# Side-chain substitutions in a minibinder against a DUF2470 domain-containing protein

The target is a DUF2470 domain-containing protein.

Target sequence: MAHTFDDGTLRGVTGHMNNDHSDDNVLIARAFSPLADVIRAEMVTFDGEAGQWHVITADGSEDVIRVPWPGGPITERPEVRREIVALYDAACARLGVTPRPHS

Starting binder sequence: MSKKEKKKRKKYKRLKSRAFRLIKKVTGGNKNARNFIEDVIKYFLKKYVDGEISFEEMIKNAVKLIAKRFPEYAEELEKKFKKILQ

Structure prediction before any mutation:
Amino acid sequence: MAHTFDDGTLRGVTGHMNNDHSDDNVLIARAFSPLADVIRAEMVTFDGEAGQWHVITADGSEDVIRVPWPGGPITERPEVRREIVALYDAACARLGVTPRPHS
Amino acid sequence: MSKKEKKKRKKYKRLKSRAFRLIKKVTGGNKNARNFIEDVIKYFLKKYVDGEISFEEMIKNAVKLIAKRFPEYAEELEKKFKKILQ
Repeated sequence: MAHTFDDGTLRGVTGHMNNDHSDDNVLIARAFSPLADVIRAEMVTFDGEAGQWHVITADGSEDVIRVPWPGGPITERPEVRREIVALYDAACARLGVTPRPHS
Repeated sequence: MSKKEKKKRKKYKRLKSRAFRLIKKVTGGNKNARNFIEDVIKYFLKKYVDGEISFEEMIKNAVKLIAKRFPEYAEELEKKFKKILQ
């Protein structure tokens, strides 16, 4: 059973991703979604096994995708940030995009 | 980066800047519409500059999505995009 995070953690992480890293959401969705032509992606929730993004495609279709954490199941907030960075780096590699440096 | 790719990058940035200024004026304080329409135009403008779709296809496809979600802006944006993005 996947770990459930509290509302403060859910809102803090998704809010940060959607307000400050919206382009990362699109890269992640394009890299790991079977959907073609993603134009917009927002992180809507996550649990100990995966993140979930709401996606809009070029033809106006919408879906929610579930992307497993690269490092497997997690239970702690610092692990969520680690896994999102890993997803971003993996998305860039899959798409041939040079990732930004991490500090 | 080749000279050809640098030229496409410059064209994309120039046209995107024009589009974003127009979108801001037309949508006013409606940030949800502005952000959605910006995402739409970024996608189709890139395809146009890269040669994947024609100018007319760019306008039609972008306006179709805008009209579906924010129909109140679609007619004005269609007319003005044709004028400023050629």

Nothing here has been measured: all structures and all effects on binding are computed predictions.

## 1. D39→E and F44→W

Making D39→E and F44→W in helix 2 yields a binder predicted to grip the target less firmly than its parent, the starting design. In the parent, D39 forms a salt bridge with target R40, and F44 rests against target A58. The mutant cannot be placed reliably on the target, so its contacts are unknown, and neither mutation can be blamed alone. Both are discarded.

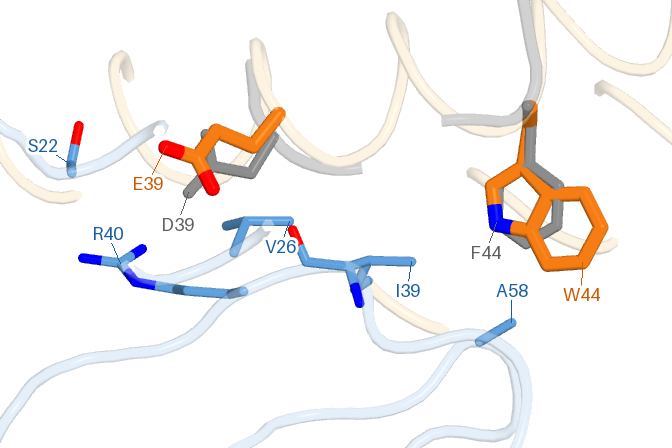
Binder mutations D39→E and F44→W, with old side chains in gray, new ones in orange, and target residues, including I39, R40 and A58, in blue. Throughout, dashed lines are the polar contacts of just the one model drawn; the text counts only contacts that most of the models share.

## 2. F36→I, F44→I and L65→V

Once F36→I, F44→I and L65→V are made, the binder is expected to hold the target far more loosely than the parent does. The parent's F36 grazes target R40 and I56, while its F44 and, from helix 3, L65 both meet target A58. Shrinking all three may leave too little nonpolar contact, although no dependable model of the complex confirms this. The parent is kept.

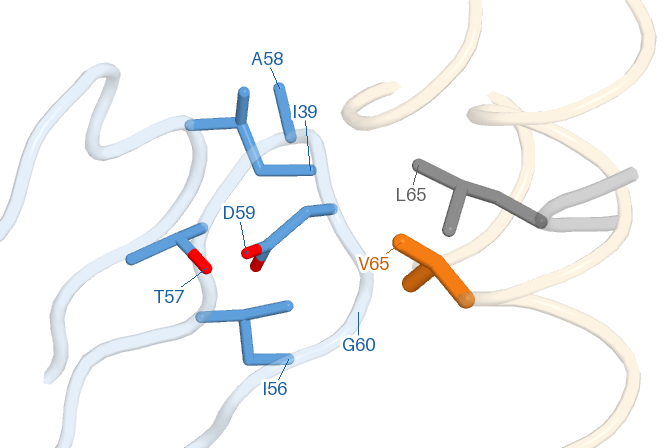
Binder mutation L65→V with target I39 and I56 through G60.

## 3. F36→L and F44→W

In prediction, the mutant with F36→L and F44→W looks like neither a better nor a worse binder than the parent. Binder L36 meets target R40 more fully than phenylalanine does, and W44 keeps the contact with target A58. Binder K68 moves its hydrogen bond from the backbone of target G60 to that of D59, and binder R69 gains a salt bridge with target E62. These shifts bring no clear net benefit, and the parent stays.

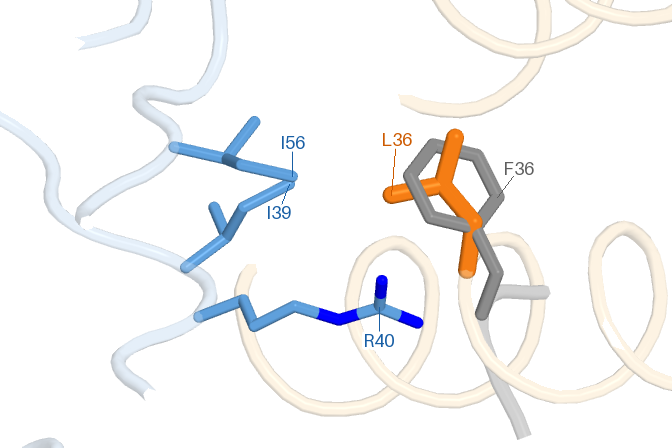
Binder mutation F36→L beside target I39, R40 and I56.

## 4. F36→D, Y43→R and F44→V

Combining F36→D, Y43→R and F44→V yields a binder with a far weaker computed grip than the parent's. The parent's Y43 lies against target D37, I39 and A58 and hydrogen-bonds to D37, whereas the mutant finds no convincing position. Removing three aromatic rings and introducing charges near target I39 and I56 probably suits this partly nonpolar surface poorly. None of the mutations is kept.

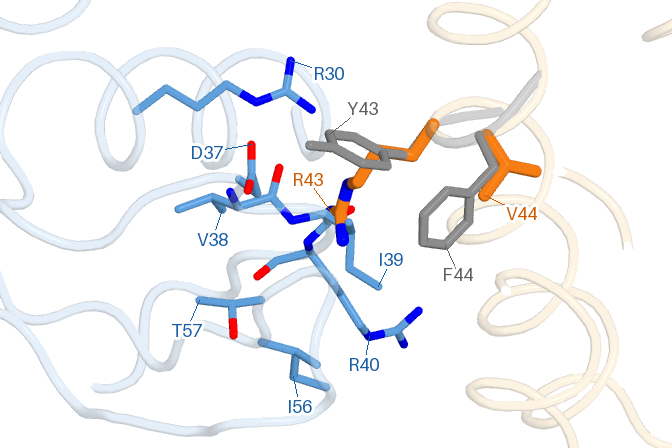
Binder mutations Y43→R and F44→V, laid onto the parent's pose, near target D37, I39, R40 and I56.

## 5. F36→L and L65→A

With F36→L and L65→A in place, the binder is predicted to grip much more loosely than the parent, which is retained. No trustworthy bound structure emerges. Since F36→L is tolerated alongside W44 in mutant 3, one possibility is that trimming binder L65 leaves target A58 poorly covered while binder position 44 remains phenylalanine.

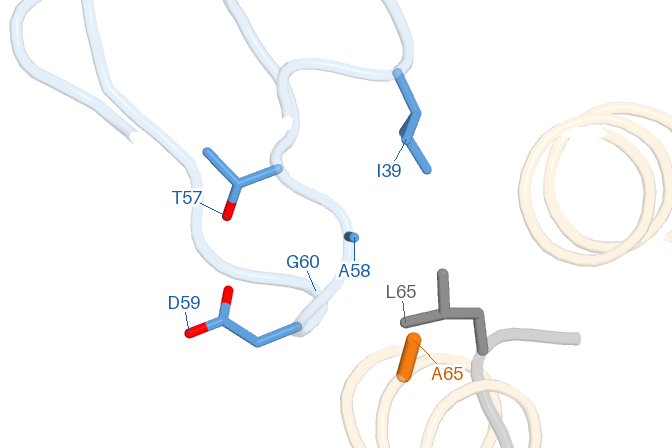
Binder mutation L65→A with target I39 and T57 through G60.

## 6. F44→V, K68→S and R69→E

The mutant carrying F44→V, K68→S and R69→E is modelled as a far worse binder than the parent and is dropped. In the parent, F44 touches target A58, K68 hydrogen-bonds to the backbone of target G60, and R69 brushes target I56. The mutant's placement is uncertain, but serine lacks lysine's reach, and glutamate may be repelled by target D59 and E62.

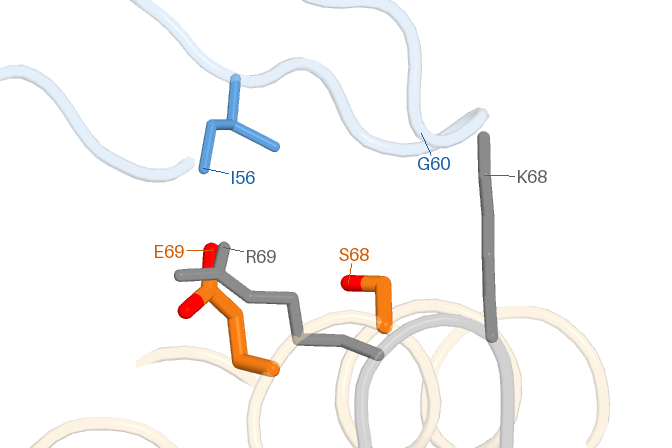
Binder mutations R69→E and K68→S near target I56 and G60.

## 7. F36→I, F44→W and L65→A

Together, F36→I, F44→W and L65→A yield a binder predicted to grip more firmly than the parent. Binder I36 settles against target R40 and I56, which F36 only skims. Binder W44 stays on target A58 and adds a hydrogen bond to its backbone, something tryptophan's ring NH allows and phenylalanine cannot offer. Binder A65 meets target D59, whereas leucine meets A58. Elsewhere, binder V40 reaches target I39, and binder K68 trades its hydrogen bond to target G60 for one to S61 while lying along G60.

Because L65→A also appears in the unfavorable mutant 5, its effect seems to depend on its neighbors, perhaps with a small residue at 65 complementing a large one at 44. All three mutations pass into the new parent.

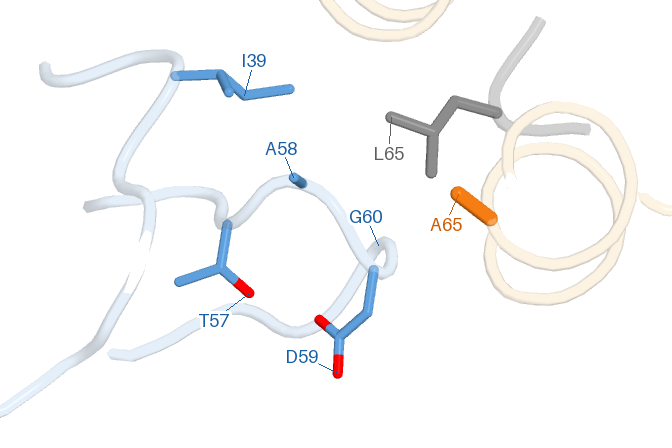
Binder mutation L65→A among target I39, T57, A58, D59 and G60.

## 8. N35→L and R69→V

Once N35→L and R69→V are made, the binder is expected to grip more loosely than the parent. Binder position 35 hardly reaches target R40 in either form. Binder V69 keeps arginine's contact with target G60 but loses the salt bridge that the current parent makes with target E62. That uncompensated loss is the likelier cause, and neither mutation is retained.

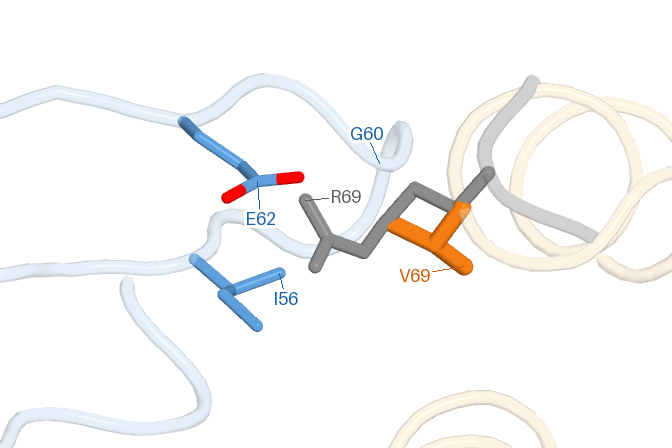
Binder mutation R69→V with target I56, G60 and E62.

## 9. N35→P and Y43→F

The mutant with N35→P and Y43→F looks, in prediction, like a better binder than the parent. Binder F43 gives up tyrosine's hydrogen bond to target D37 yet still covers D37, I39 and A58, suggesting that the ring matters more than the hydroxyl. Binder P35 remains at the fringe of target R40, while binder D39 now nestles against that arginine. Proline might adjust the local backbone, but the two effects cannot be separated. This mutant becomes the parent.

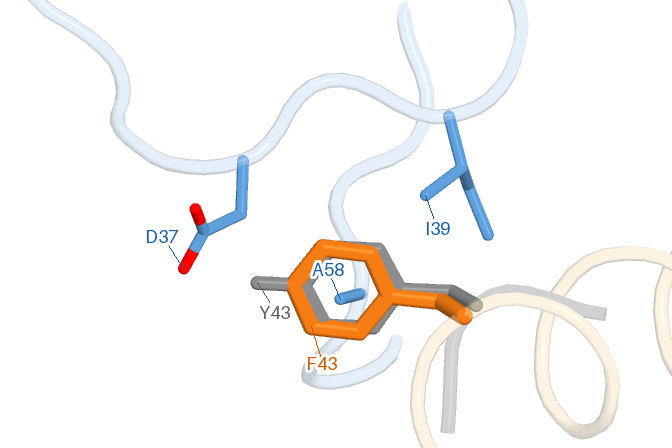
Binder mutation Y43→F beside target D37, I39 and A58.

## 10. F43→T, A65→M and R69→N

Introducing F43→T, A65→M and R69→N yields a binder computed to grip far less firmly than the parent. Its bound position is unresolved, so only the old contacts offer clues. Threonine probably cannot replace binder F43 over target D37, I39 and A58, methionine may crowd target D59, and asparagine cannot form a salt bridge with target E62. The parent stands.

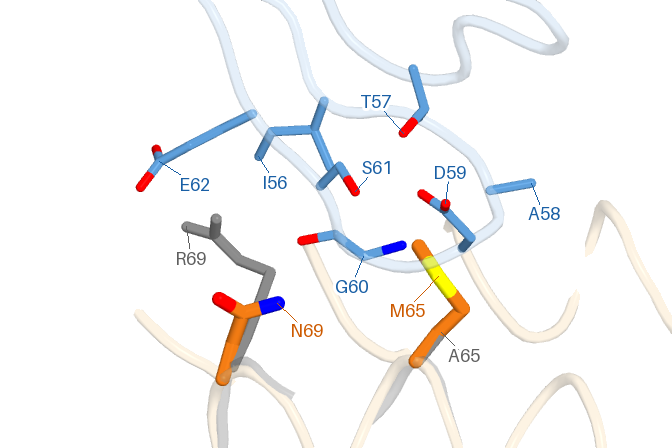
Binder mutations R69→N and A65→M, laid onto the parent's pose, with target I56 through E62.

## 11. F43→N and R69→N

After F43→N and R69→N, the binder is predicted to hold much more loosely than the parent, and both mutations are discarded. Again no reliable complex emerges, even with binder A65 intact. Short polar side chains seem poor substitutes for the ring over target I39 and A58 and the long arginine spanning target I56, G60 and E62, though either loss could dominate.

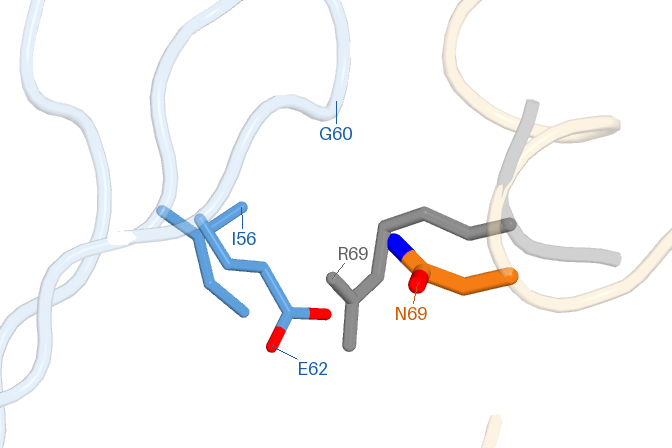
Binder mutation R69→N near target I56, G60 and E62.

## 12. I36→L and F43→Y

The mutant bearing I36→L and F43→Y is modelled as a worse binder than the parent. Binder L36 keeps isoleucine's contact with target I56 but loses R40, so side-chain branching may matter here. Binder Y43 restores the hydrogen bond to target D37, showing that an added hydrogen bond does not guarantee a better design. The parent is unchanged.

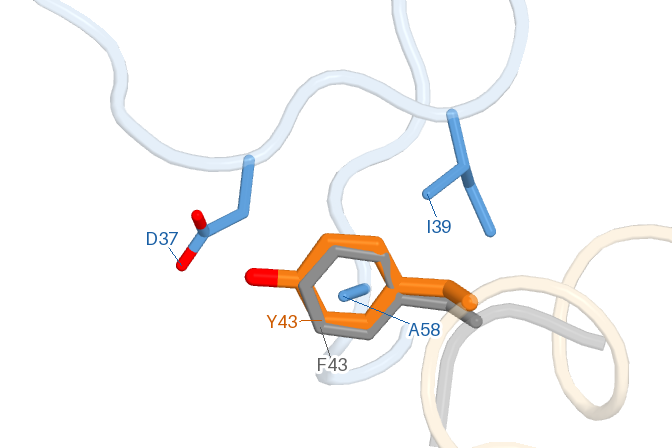
Binder mutation F43→Y with target D37, I39 and A58.

## 13. V40→W and K68→N

Pairing V40→W with K68→N yields a binder whose predicted grip is far weaker than the parent's. Binder W40 extends beyond target I39 to I56, A58 and G60 and hydrogen-bonds to the backbone of target T57. However, binder N68 bonds to the backbone of target G60 in place of lysine's bond to S61, and binder R69 leaves G60. The bulky ring may displace helix 3, or the lysine may simply be missed. Neither mutation is kept.

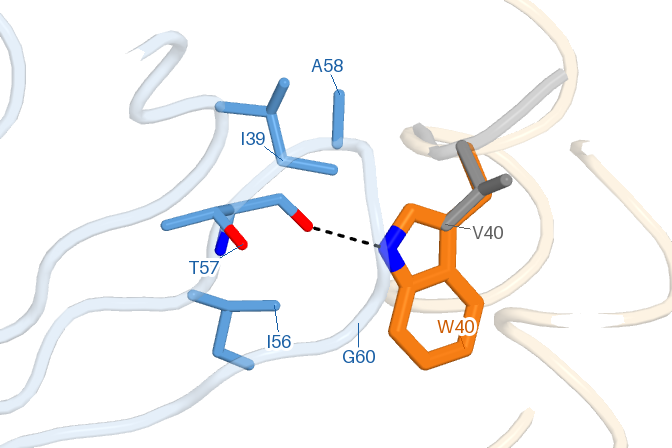
Binder mutation V40→W among target I39, I56, T57, A58 and G60.

## 14. I23→T and R69→L

Once I23→T and R69→L are made, the binder is expected to grip more tightly than the parent does. Binder position 23, in helix 1, has no lasting target contact before or after, so contacts cannot explain any part it plays. Binder L69 forfeits the salt bridge with target E62 but fits against I56, G60 and E62, while binder K68 gains a salt bridge with target D59 and a hydrogen bond to its backbone. Leucine covers more of this patch than the valine of mutant 8, which may be why the charge becomes dispensable. Both mutations enter the new parent.

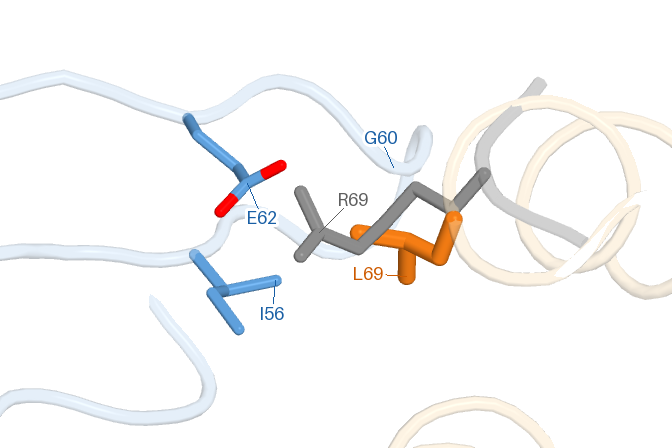
Binder mutation R69→L beside target I56, G60 and E62.

## 15. I36→N and K68→R

In prediction, the mutant with I36→N and K68→R looks like a far worse binder than the parent. Binder N36 hydrogen-bonds to target R40 but abandons the nonpolar I56. Binder R68 preserves lysine's contacts except the hydrogen bond to the backbone of target D59. Either loss could contribute, and the parent is retained.

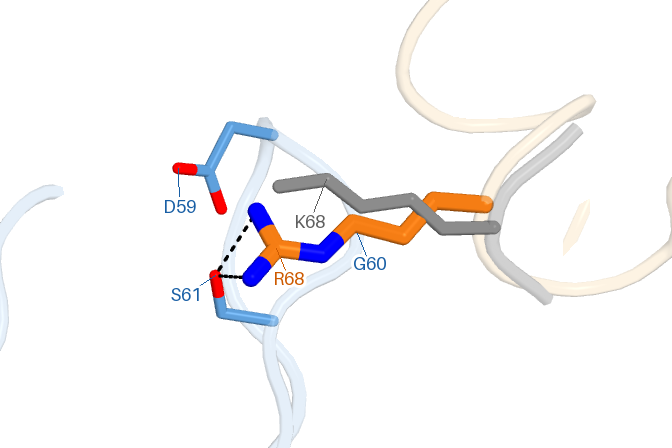
Binder mutation K68→R with target D59, G60 and S61.

## 16. D39→Q and K68→Q

Making D39→Q and K68→Q yields a binder computed to grip much less firmly than the parent, and the mutant is dropped. The parent's D39 and K68 form salt bridges with target R40 and D59, respectively. Neutral glutamine can reproduce neither, which may explain why no well-defined complex is found.

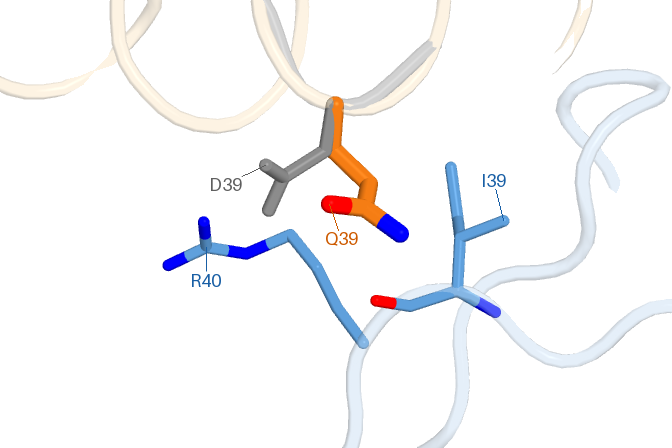
Binder mutation D39→Q, laid onto the parent's pose, near target I39 and R40.

## 17. I36→M and L69→F

With I36→M and L69→F in place, the binder is predicted to grip far more loosely than the parent. Binder M36 still meets target R40 and I56, and binder F69 still meets target I56, G60 and E62. Yet the unmutated binder K68 loses its salt bridge with target D59 and its hydrogen bond to S61, suggesting that a longer or bulkier side chain disturbs the neighboring fit. Both mutations are discarded.

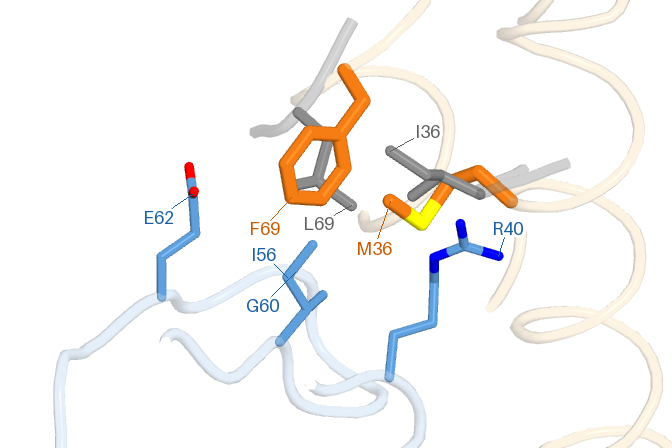
Binder mutations L69→F and I36→M with target R40, I56, G60 and E62.

## The resulting design and the target's preferences

The best design is mutant 14, which is predicted to bind far better than the starting design, through a confidently modelled interface. It carries I23→T, N35→P, F36→I, Y43→F, F44→W, L65→A and R69→L.

Final binder sequence: MSKKEKKKRKKYKRLKSRAFRLTKKVTGGNKNARPIIEDVIKFWLKKYVDGEISFEEMIKNAVKAIAKLFPEYAEELEKKFKKILQ

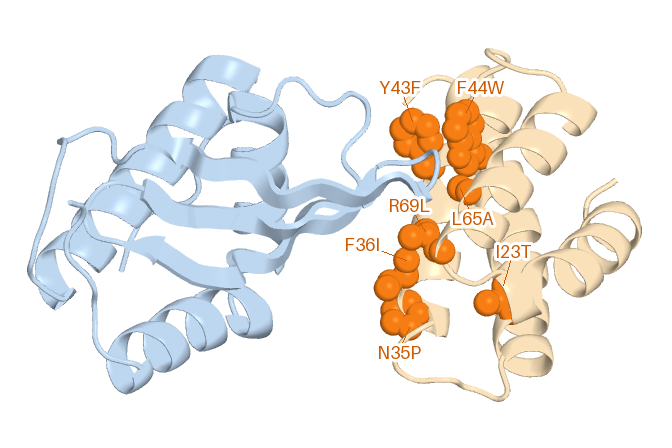
The whole final complex, with the target in pale blue, the binder in pale orange, and side chains that differ from the start as orange spheres.

Binder helices 2 and 3 cover target strand residues I39, R40, I56 and G60 through E62, along with loop residues D37, A58 and D59. Every mutant combines several changes, so preferences at single positions are inferences.

On binder helix 2, the predictions favor isoleucine at 36 against target R40 and I56, aspartate at 39 to pair with R40, and a compact valine at 40 against target I39. They also favor aromatic rings around target A58: phenylalanine at 43, and tryptophan at 44 with its hydrogen bond to the target backbone. On helix 3, they favor alanine at 65 when binder I36 and W44 accompany it, lysine at 68 to engage target D59, G60 and S61, and leucine at 69 across target I56, G60 and E62.

The predictions disfavor combinations that put polar residues at binder position 36, remove the rings at 43 or 44, or replace D39 or K68. They also caution against large rings at 40 and 69, where contacts that are kept or even extended come with losses at neighboring positions.